Design review of an antibody Fv against a PadR family regulator

The target is a PadR family DNA-binding transcriptional regulator from Bacillota.

Target sequence: MRDNVSSGALTETSLLILLSLFKELHGYGIKQLVEEKTQGRVILGMGTLYGAINNMEQKSWIKQSSKDGNRINYLITEAGKAQVLREEERLREVISLIEELKEDHYEKN

Starting Fv, numbered sequentially along each chain: VH: QITLKESGPTLVKPTQTLTLTCTVSGFSLTKNYVHWIRQPPGKALEWLGVILINGNARYNAAFMSRLTITKDNSKNQVVLTMNNMDPVDTATYYCARSKEDTFYFDYWGQGTLVTVSS VL: DIQMTQSPSSLSASVGDRVTITCKASQDVGKELAWYQQKPGKAPKLLIYDATSRFTGVPDRFSGSGYGTDFTFTISSLQPEDIATYFCQQSMGELVTFGQGTKLEIK

Structure prediction before any mutation:
Amino acid sequence: MRDNVSSGALTETSLLILLSLFKELHGYGIKQLVEEKTQGRVILGMGTLYGAINNMEQKSWIKQSSKDGNRINYLITEAGKAQVLREEERLREVISLIEELKEDHYEKN
Amino acid sequence: QITLKESGPTLVKPTQTLTLTCTVSGFSLTKNYVHWIRQPPGKALEWLGVILINGNARYNAAFMSRLTITKDNSKNQVVLTMNNMDPVDTATYYCARSKEDTFYFDYWGQGTLVTVSS
Amino acid sequence: DIQMTQSPSSLSASVGDRVTITCKASQDVGKELAWYQQKPGKAPKLLIYDATSRFTGVPDRFSGSGYGTDFTFTISSLQPEDIATYFCQQSMGELVTFGQGTKLEIK
């Protein structure tokens, strides 16, 4: 899984996991929430899920908030929230461009 | 060359604690997962758990109360500890690797048969 | 927990035959399915990952197909060295689980 931090872009998986962790959740809970909110479009296998969690921990975008034997809970950090905001801004700009260029096409036709 | 090798006792008495060490070479425990998997004679493979890159472990719930997996990244070792052994725990015990973003097992140790009997 | 059920449990075939083994998951596992070969007294070897991808060094007579709940493993032309037990494994659920295995013998 790769994010392009220099351009501010996040993968869809990274964005969805970060959004799921505005509240404390354990790994399987993240998987369930992402699946629910995307109506089954995004289903994370355990390898992909823990790979993404490890990557985001290394970047300090999430942290472990509690641990109970088999359950490790995670929570987004302020750095993670900043990444979500940068991605949100990027997506708004892309949507604006789509709307502009689609209108230019229709006006010419 | 990627290798994994299980070591530890081959005979354990009921109620005793089993400790197995998986020594790895050719890859880093800071970038790869190591899993413990067992196979009772003539039966299906049974996943026991994994030591995650961040040092936390995940366990099969059926074994969670008596199972501990730890690692030492600098020694290239992953250690399985299983308390209160019973004859039904007789099995070949394997350690196996999965890459950072996968949970399929591309390299396995040769396995070690652990017999639990009086 | 996601159960993996293989069919058949054992199979006898001749050299050169096409062999098909199926694996059914009790819940949708997407592409998170692997196939292994295990010869007597040996550790398993990975053959197929992500349902359809051959692992490095695996002969092209071995293939996998399927998505979701129904998966197929195929040996296009059986060779004498293919005598083994074959099993599937899923990693979609919280608990990693394996199929019970299919023992393949040469007639």

All structures and binding outcomes here are computed predictions, not experimental measurements.

Round 1. VL Gly93→Val adds a side chain in CDR-L3, where glycine only grazes target Tyr28 and Met46. Predicted binding is weaker, and the starting design remains the baseline. Valine finds no steady partner, and although VL Leu95 now meets target Met46, VL Glu94 and VH Arg58 lose their packing against target Tyr28 and Tyr50, respectively. A branched residue may distort this loop.

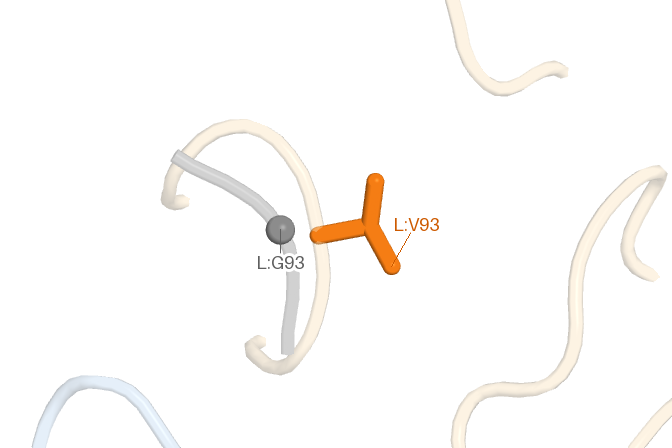
VL Gly93→Val, with the old residue gray and the new one orange; target residues, blue in close-ups, are too distant to appear here. Throughout, dashed lines are the polar contacts of just the one model drawn; some don't hold up in repeat predictions, and the text doesn't count them.

Round 2. VH Leu52→Phe and VH Phe103→Tyr enlarge a CDR-H2 residue lying against target Tyr50 and a CDR-H3 residue covering target Met46 and Gly47. The pair ranks far lower and is dropped. No reliable binding pose emerges. Crowding is plausible, but either replacement could be responsible.

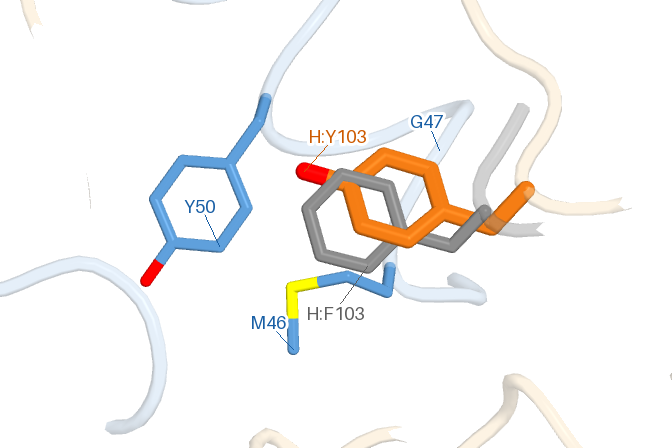
VH Phe103→Tyr beside target Met46, Gly47 and Tyr50.

Round 3. VH Arg58→Gln removes a charge from CDR-H2, where arginine packs against target Tyr50 and hydrogen-bonds to both that residue and the target Asn70 backbone. The replacement is predicted to strengthen binding and enters the baseline. Glutamine keeps these interactions, while VH Tyr33 loses its packing against target Tyr50, so the contacts do not explain the gain.

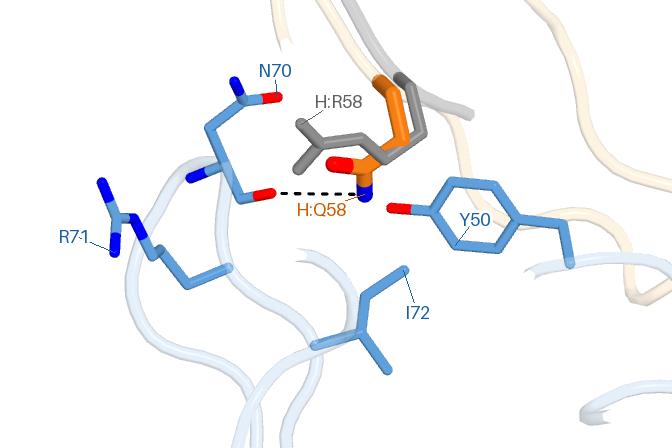
VH Arg58→Gln with target Tyr50, Asn70, Arg71 and Ile72.

Round 4. VH Gln58→Arg restores arginine beside target Tyr50 and Asn70, and VL Met92→Gln changes a CDR-L3 residue resting on target Ile43 and Gly45. This design ranks worse, so the baseline stands. VH Arg58 keeps the same partners, and VH Tyr33 regains its packing against target Tyr50. VL Gln92 hydrogen-bonds to target Lys31 and the Gly45 backbone while touching Ile43. The added bonds do not account for the loss, which may reflect undoing round 3.

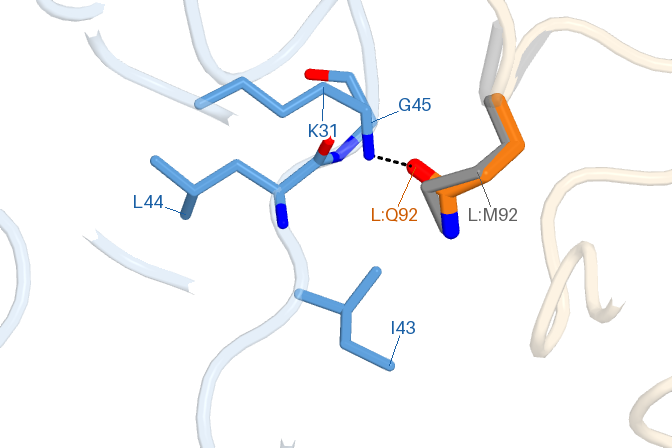
VL Met92→Gln with target Lys31, Ile43, Leu44 and Gly45.

Round 5. VH Glu100→Gly removes a CDR-H3 side chain that skims target Gly47, Gly51 and Asn54, while VL Met92→Gln again replaces the methionine on target Ile43 and Gly45. The result is a predicted gain, and both replacements join the baseline. VH Gly100 brushes target Gly47 and Thr48, and VL Gln92 hydrogen-bonds to target Tyr28 and leans on Lys31. VH Tyr33 shifts a hydrogen bond from the backbone of target Tyr50 to that of Gly47 and packs against both. VH Asn56 and Gln58 lose their bonds to target Gln64 and Tyr50. Glycine may let the Fv settle closer to the target helix, though neither replacement can be credited alone.

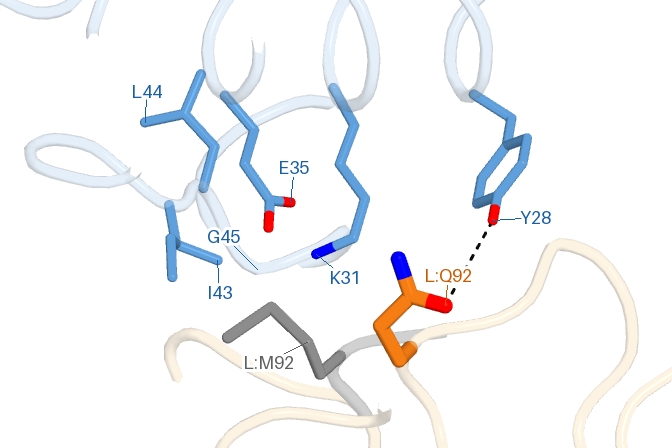
VL Met92→Gln among target residues including Tyr28, Lys31 and Ile43.

Round 6. VH Ile53→Tyr alters a CDR-H2 contact with target Asn54, and VL Glu94→Asn replaces a CDR-L3 residue that lies against target Tyr28 and forms a salt bridge with Arg71. Predicted binding is much weaker, and neither is kept. The complex cannot be modelled with confidence; the added bulk, the lost charge or both may be the cause.

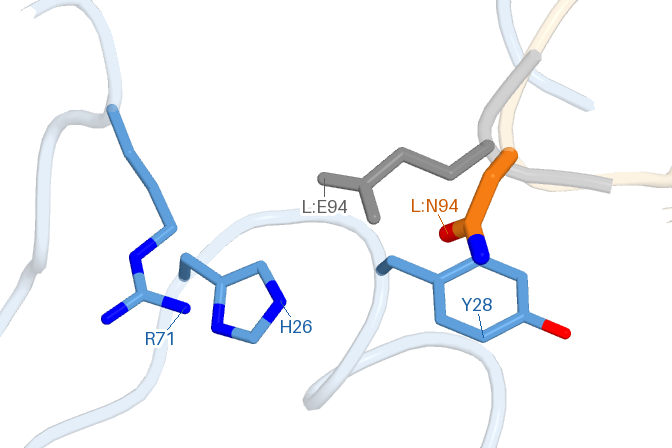
VL Glu94→Asn with target His26, Tyr28 and Arg71.

Round 7. VH Ala57→Thr changes a CDR-H2 residue that scarcely reaches target Asn70, and VH Phe103→Trp expands the ring over target Met46 and Gly47. The design ranks about level with the baseline, which stays. Threonine remains peripheral, while tryptophan keeps the old contacts and extends to target Tyr50. VH Asn56 gains a hydrogen bond to target Tyr74, but VH Tyr59 loses its packing against target Asn70. The larger ring seems to fit, without a net benefit in this pairing.

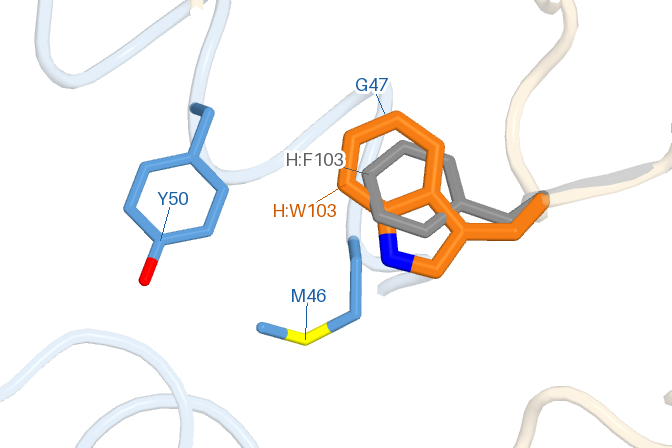
VH Phe103→Trp beside target Met46, Gly47 and Tyr50.

Round 8. VH Gly100→Gln adds a side chain near target Gly47 and Thr48, and VL Glu94→Gln neutralizes the partner of target Tyr28 and Arg71. A large predicted loss leaves the baseline in place. No dependable pose is found, so crowding at the helix and loss of the salt bridge are only possible explanations.

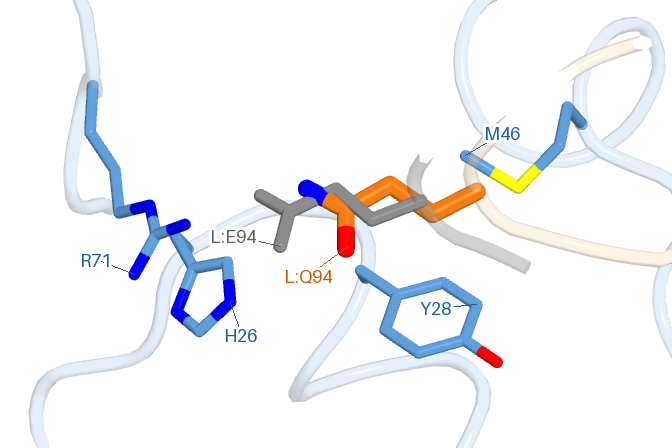
VL Glu94→Gln with target His26, Tyr28, Met46 and Arg71.

Round 9. VH Tyr59→Ser shortens a CDR-H2 residue that holds target Asn70 through packing and a backbone hydrogen bond, and VH Gly100→Ser adds a small side chain near target Gly47 and Thr48. The pair ranks far worse and is set aside. Both serines make only glancing contacts. VH Tyr33 loses its hold on target Gly47, and contacts regained elsewhere, including VH Asn56 with target Gln64, apparently do not compensate. A looser grip on either the target loop or the helix could explain this.

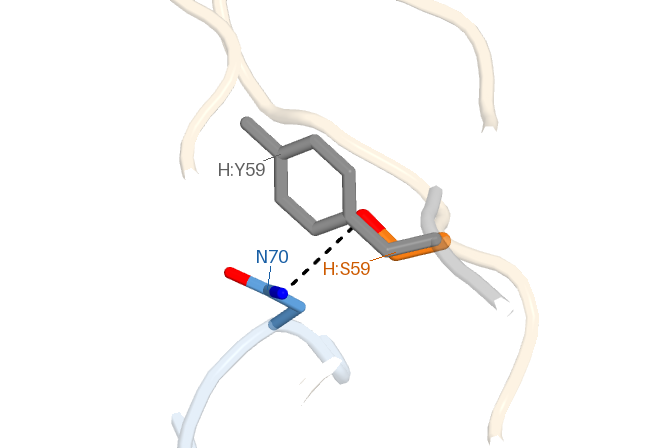
VH Tyr59→Ser next to target Asn70.

Round 10. VH Gln58→Arg comes alone, at a glutamine whose only bond is now to the target Asn70 backbone. Predicted binding is essentially unchanged, and glutamine stays. Arginine makes the same bond, while VL Gln92 loses its bond to target Tyr28. The advantage of glutamine in round 3 appears to depend on the surrounding design.

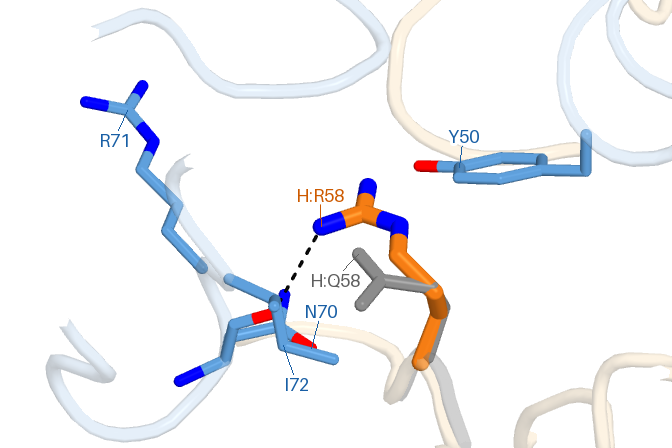
VH Gln58→Arg with target Tyr50, Asn70, Arg71 and Ile72.

Round 11. VH Tyr33→Phe removes the CDR-H1 hydroxyl that bonds to the backbone of target Gly47 and Gly51, and VH Ile53→Ala trims the side chain against target Asn54. Together they are predicted to weaken binding greatly and are not kept. Phenylalanine retains only the packing against target Tyr50, and alanine hardly reaches target Asn54. VH Gln58 and Phe103 gain contacts with target Tyr50, but VH Gln58 and Tyr59 lose their bonds to target Asn70. The hydroxyl probably anchors the helix, though its effect is not separated from that of the isoleucine.

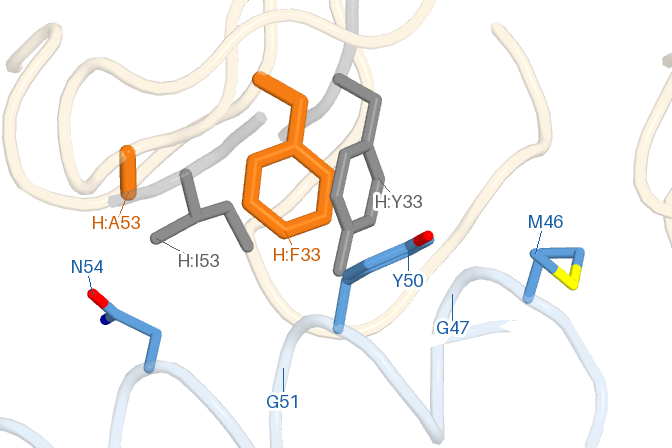
VH Tyr33→Phe and VH Ile53→Ala with target Met46, Gly47, Tyr50, Gly51 and Asn54.

Round 12. VH Gln58→Arg, at the bond to the target Asn70 backbone, is paired with VL Lys31→Tyr, at a CDR-L1 position with no steady partner. The ranking hardly moves, and the baseline holds. Arginine preserves the bond, and tyrosine reaches target Ile43, a contact that seems to add little.

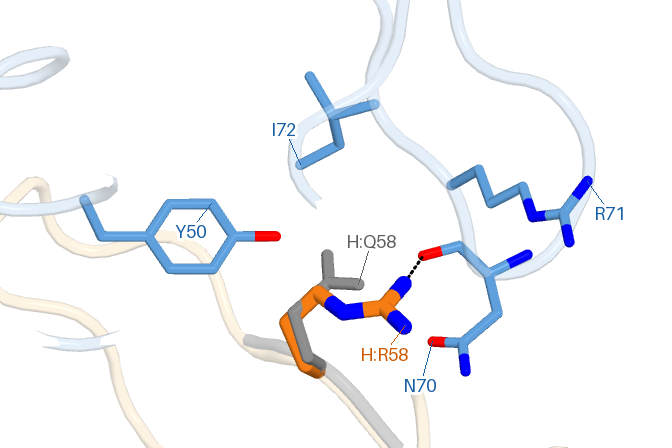
VH Gln58→Arg near target Tyr50 and Asn70 to Ile72.

Round 13. VH Tyr33→Arg replaces the ring engaging target Gly47, Tyr50 and Gly51, and VL Glu32→His replaces the CDR-L1 salt-bridge partner of target Lys31. The design ranks much lower and is discarded. Its pose is too uncertain to assign contacts. Placing a charge against the helix and giving up the salt bridge could each be costly.

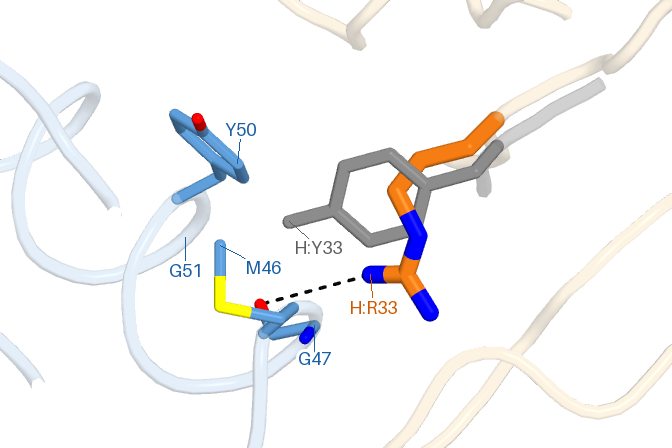
VH Tyr33→Arg with target Met46, Gly47, Tyr50 and Gly51.

Round 14. VH Gly100→Gln is made alone, where glycine lightly touches target Gly47 and Thr48. Predicted binding is far weaker, so glycine stays. Glutamine only brushes target Gly51, Asn54 and Asn55. VH Gln58 and Phe103 gain contacts with target Tyr50, but VH Tyr33 lets go of target Gly47, and VH Asn54 of target Asn54. The same losses accompany serine in round 9, suggesting that a side chain here disturbs how the Fv sits on the helix.

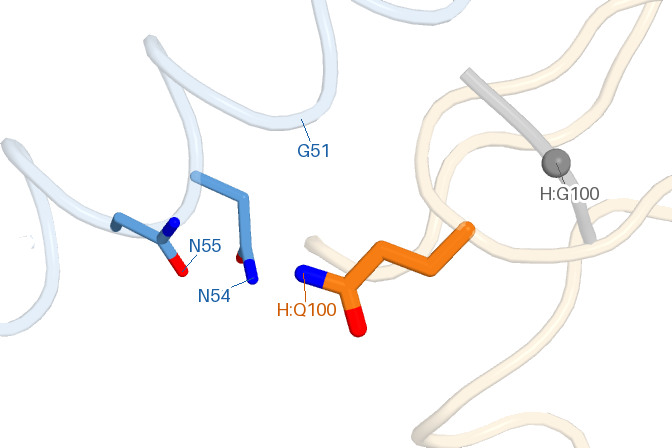
VH Gly100→Gln with target Gly51, Asn54 and Asn55, the old binder superimposed on the new pose.

Round 15. VH Leu52→Trp enlarges the residue against target Tyr50, and VL Gly93→Ile adds bulk where glycine grazes target Tyr28. The predicted loss is large, and the baseline is retained. There is no trustworthy pose, but the result echoes rounds 1 and 2 and may reflect limited room at either position.

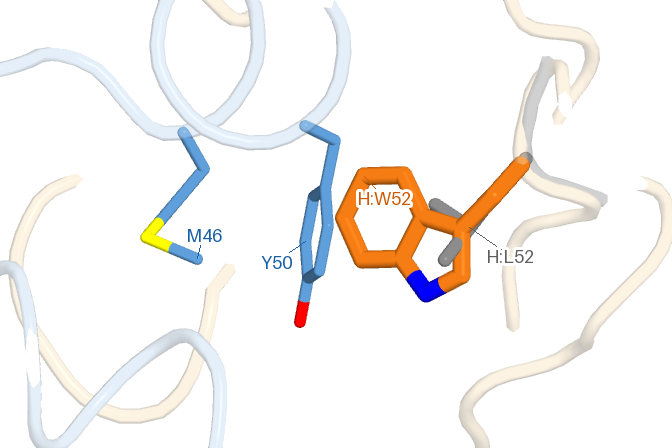
VH Leu52→Trp with target Met46 and Tyr50, the variant superimposed on the earlier design's pose.

Round 16. VH Tyr59→Arg replaces the residue that packs against target Asn70 and bonds to it through its own backbone. It ranks about the same, and tyrosine is kept. Arginine preserves the backbone bond without the packing, and VH Gln58 loses its bond to target Asn70. The ring therefore seems dispensable.

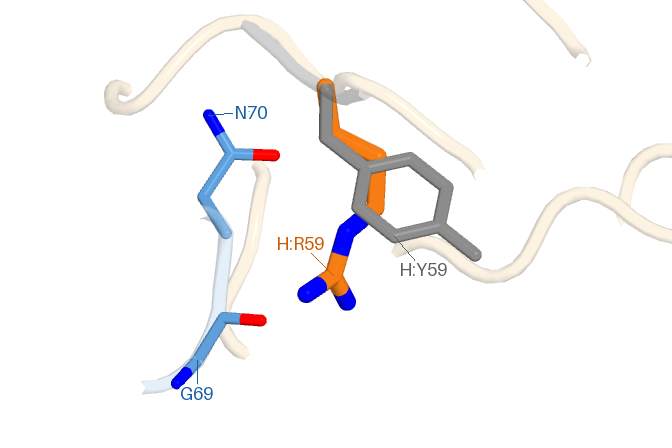
VH Tyr59→Arg beside target Gly69 and Asn70.

The best design is the baseline from round 5, which carries VH Arg58→Gln, VH Glu100→Gly and VL Met92→Gln. It ranks far higher than the start, and its interface is predicted with confidence.

Final sequence: VH: QITLKESGPTLVKPTQTLTLTCTVSGFSLTKNYVHWIRQPPGKALEWLGVILINGNAQYNAAFMSRLTITKDNSKNQVVLTMNNMDPVDTATYYCARSKGDTFYFDYWGQGTLVTVSS VL: DIQMTQSPSSLSASVGDRVTITCKASQDVGKELAWYQQKPGKAPKLLIYDATSRFTGVPDRFSGSGYGTDFTFTISSLQPEDIATYFCQQSQGELVTFGQGTKLEIK

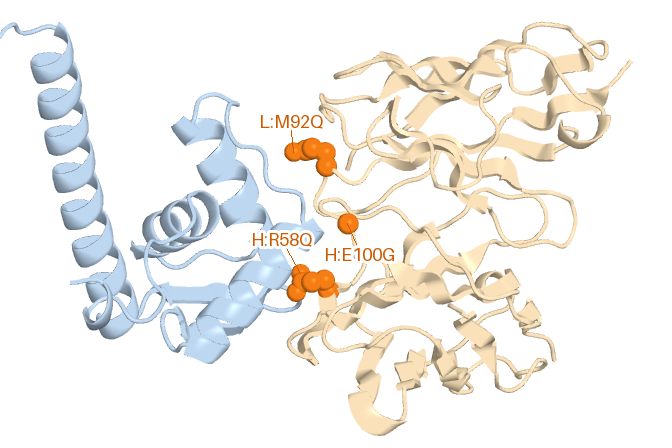
The final complex, with the target pale blue, the binder pale orange and side chains that differ from the start as orange spheres.

The predictions favor a close fit along the target helix from Met46 to Glu57. VH Tyr33 supplies a ring and a hydroxyl that bonds to the helix backbone, VH Asp101 bonds along target Gly45 to Thr48, and VH Asn54 bonds to target Glu57. Aliphatic side chains at VH 52 and 53 cover target Tyr50 and Asn54, while phenylalanine or tryptophan at VH 103 covers target Met46 and Gly47. The clearest single preference is for glycine at VH 100.

Around this core, the favored contacts are largely polar. Target Asn70 is held by glutamine or arginine at VH 58 and by the backbone of VH 59. VL Gln92 bonds to target Tyr28, and the acidic VL Glu32 and Glu94 pair with target Lys31 and Arg71.

The predictions argue against adding a side chain at VH 100 or a branched one at VL 93. They also discourage aromatics at VH 52, resizing VH Ile53, replacing VH Tyr33 and removing either VL salt bridge, although these cautions rest on paired replacements only.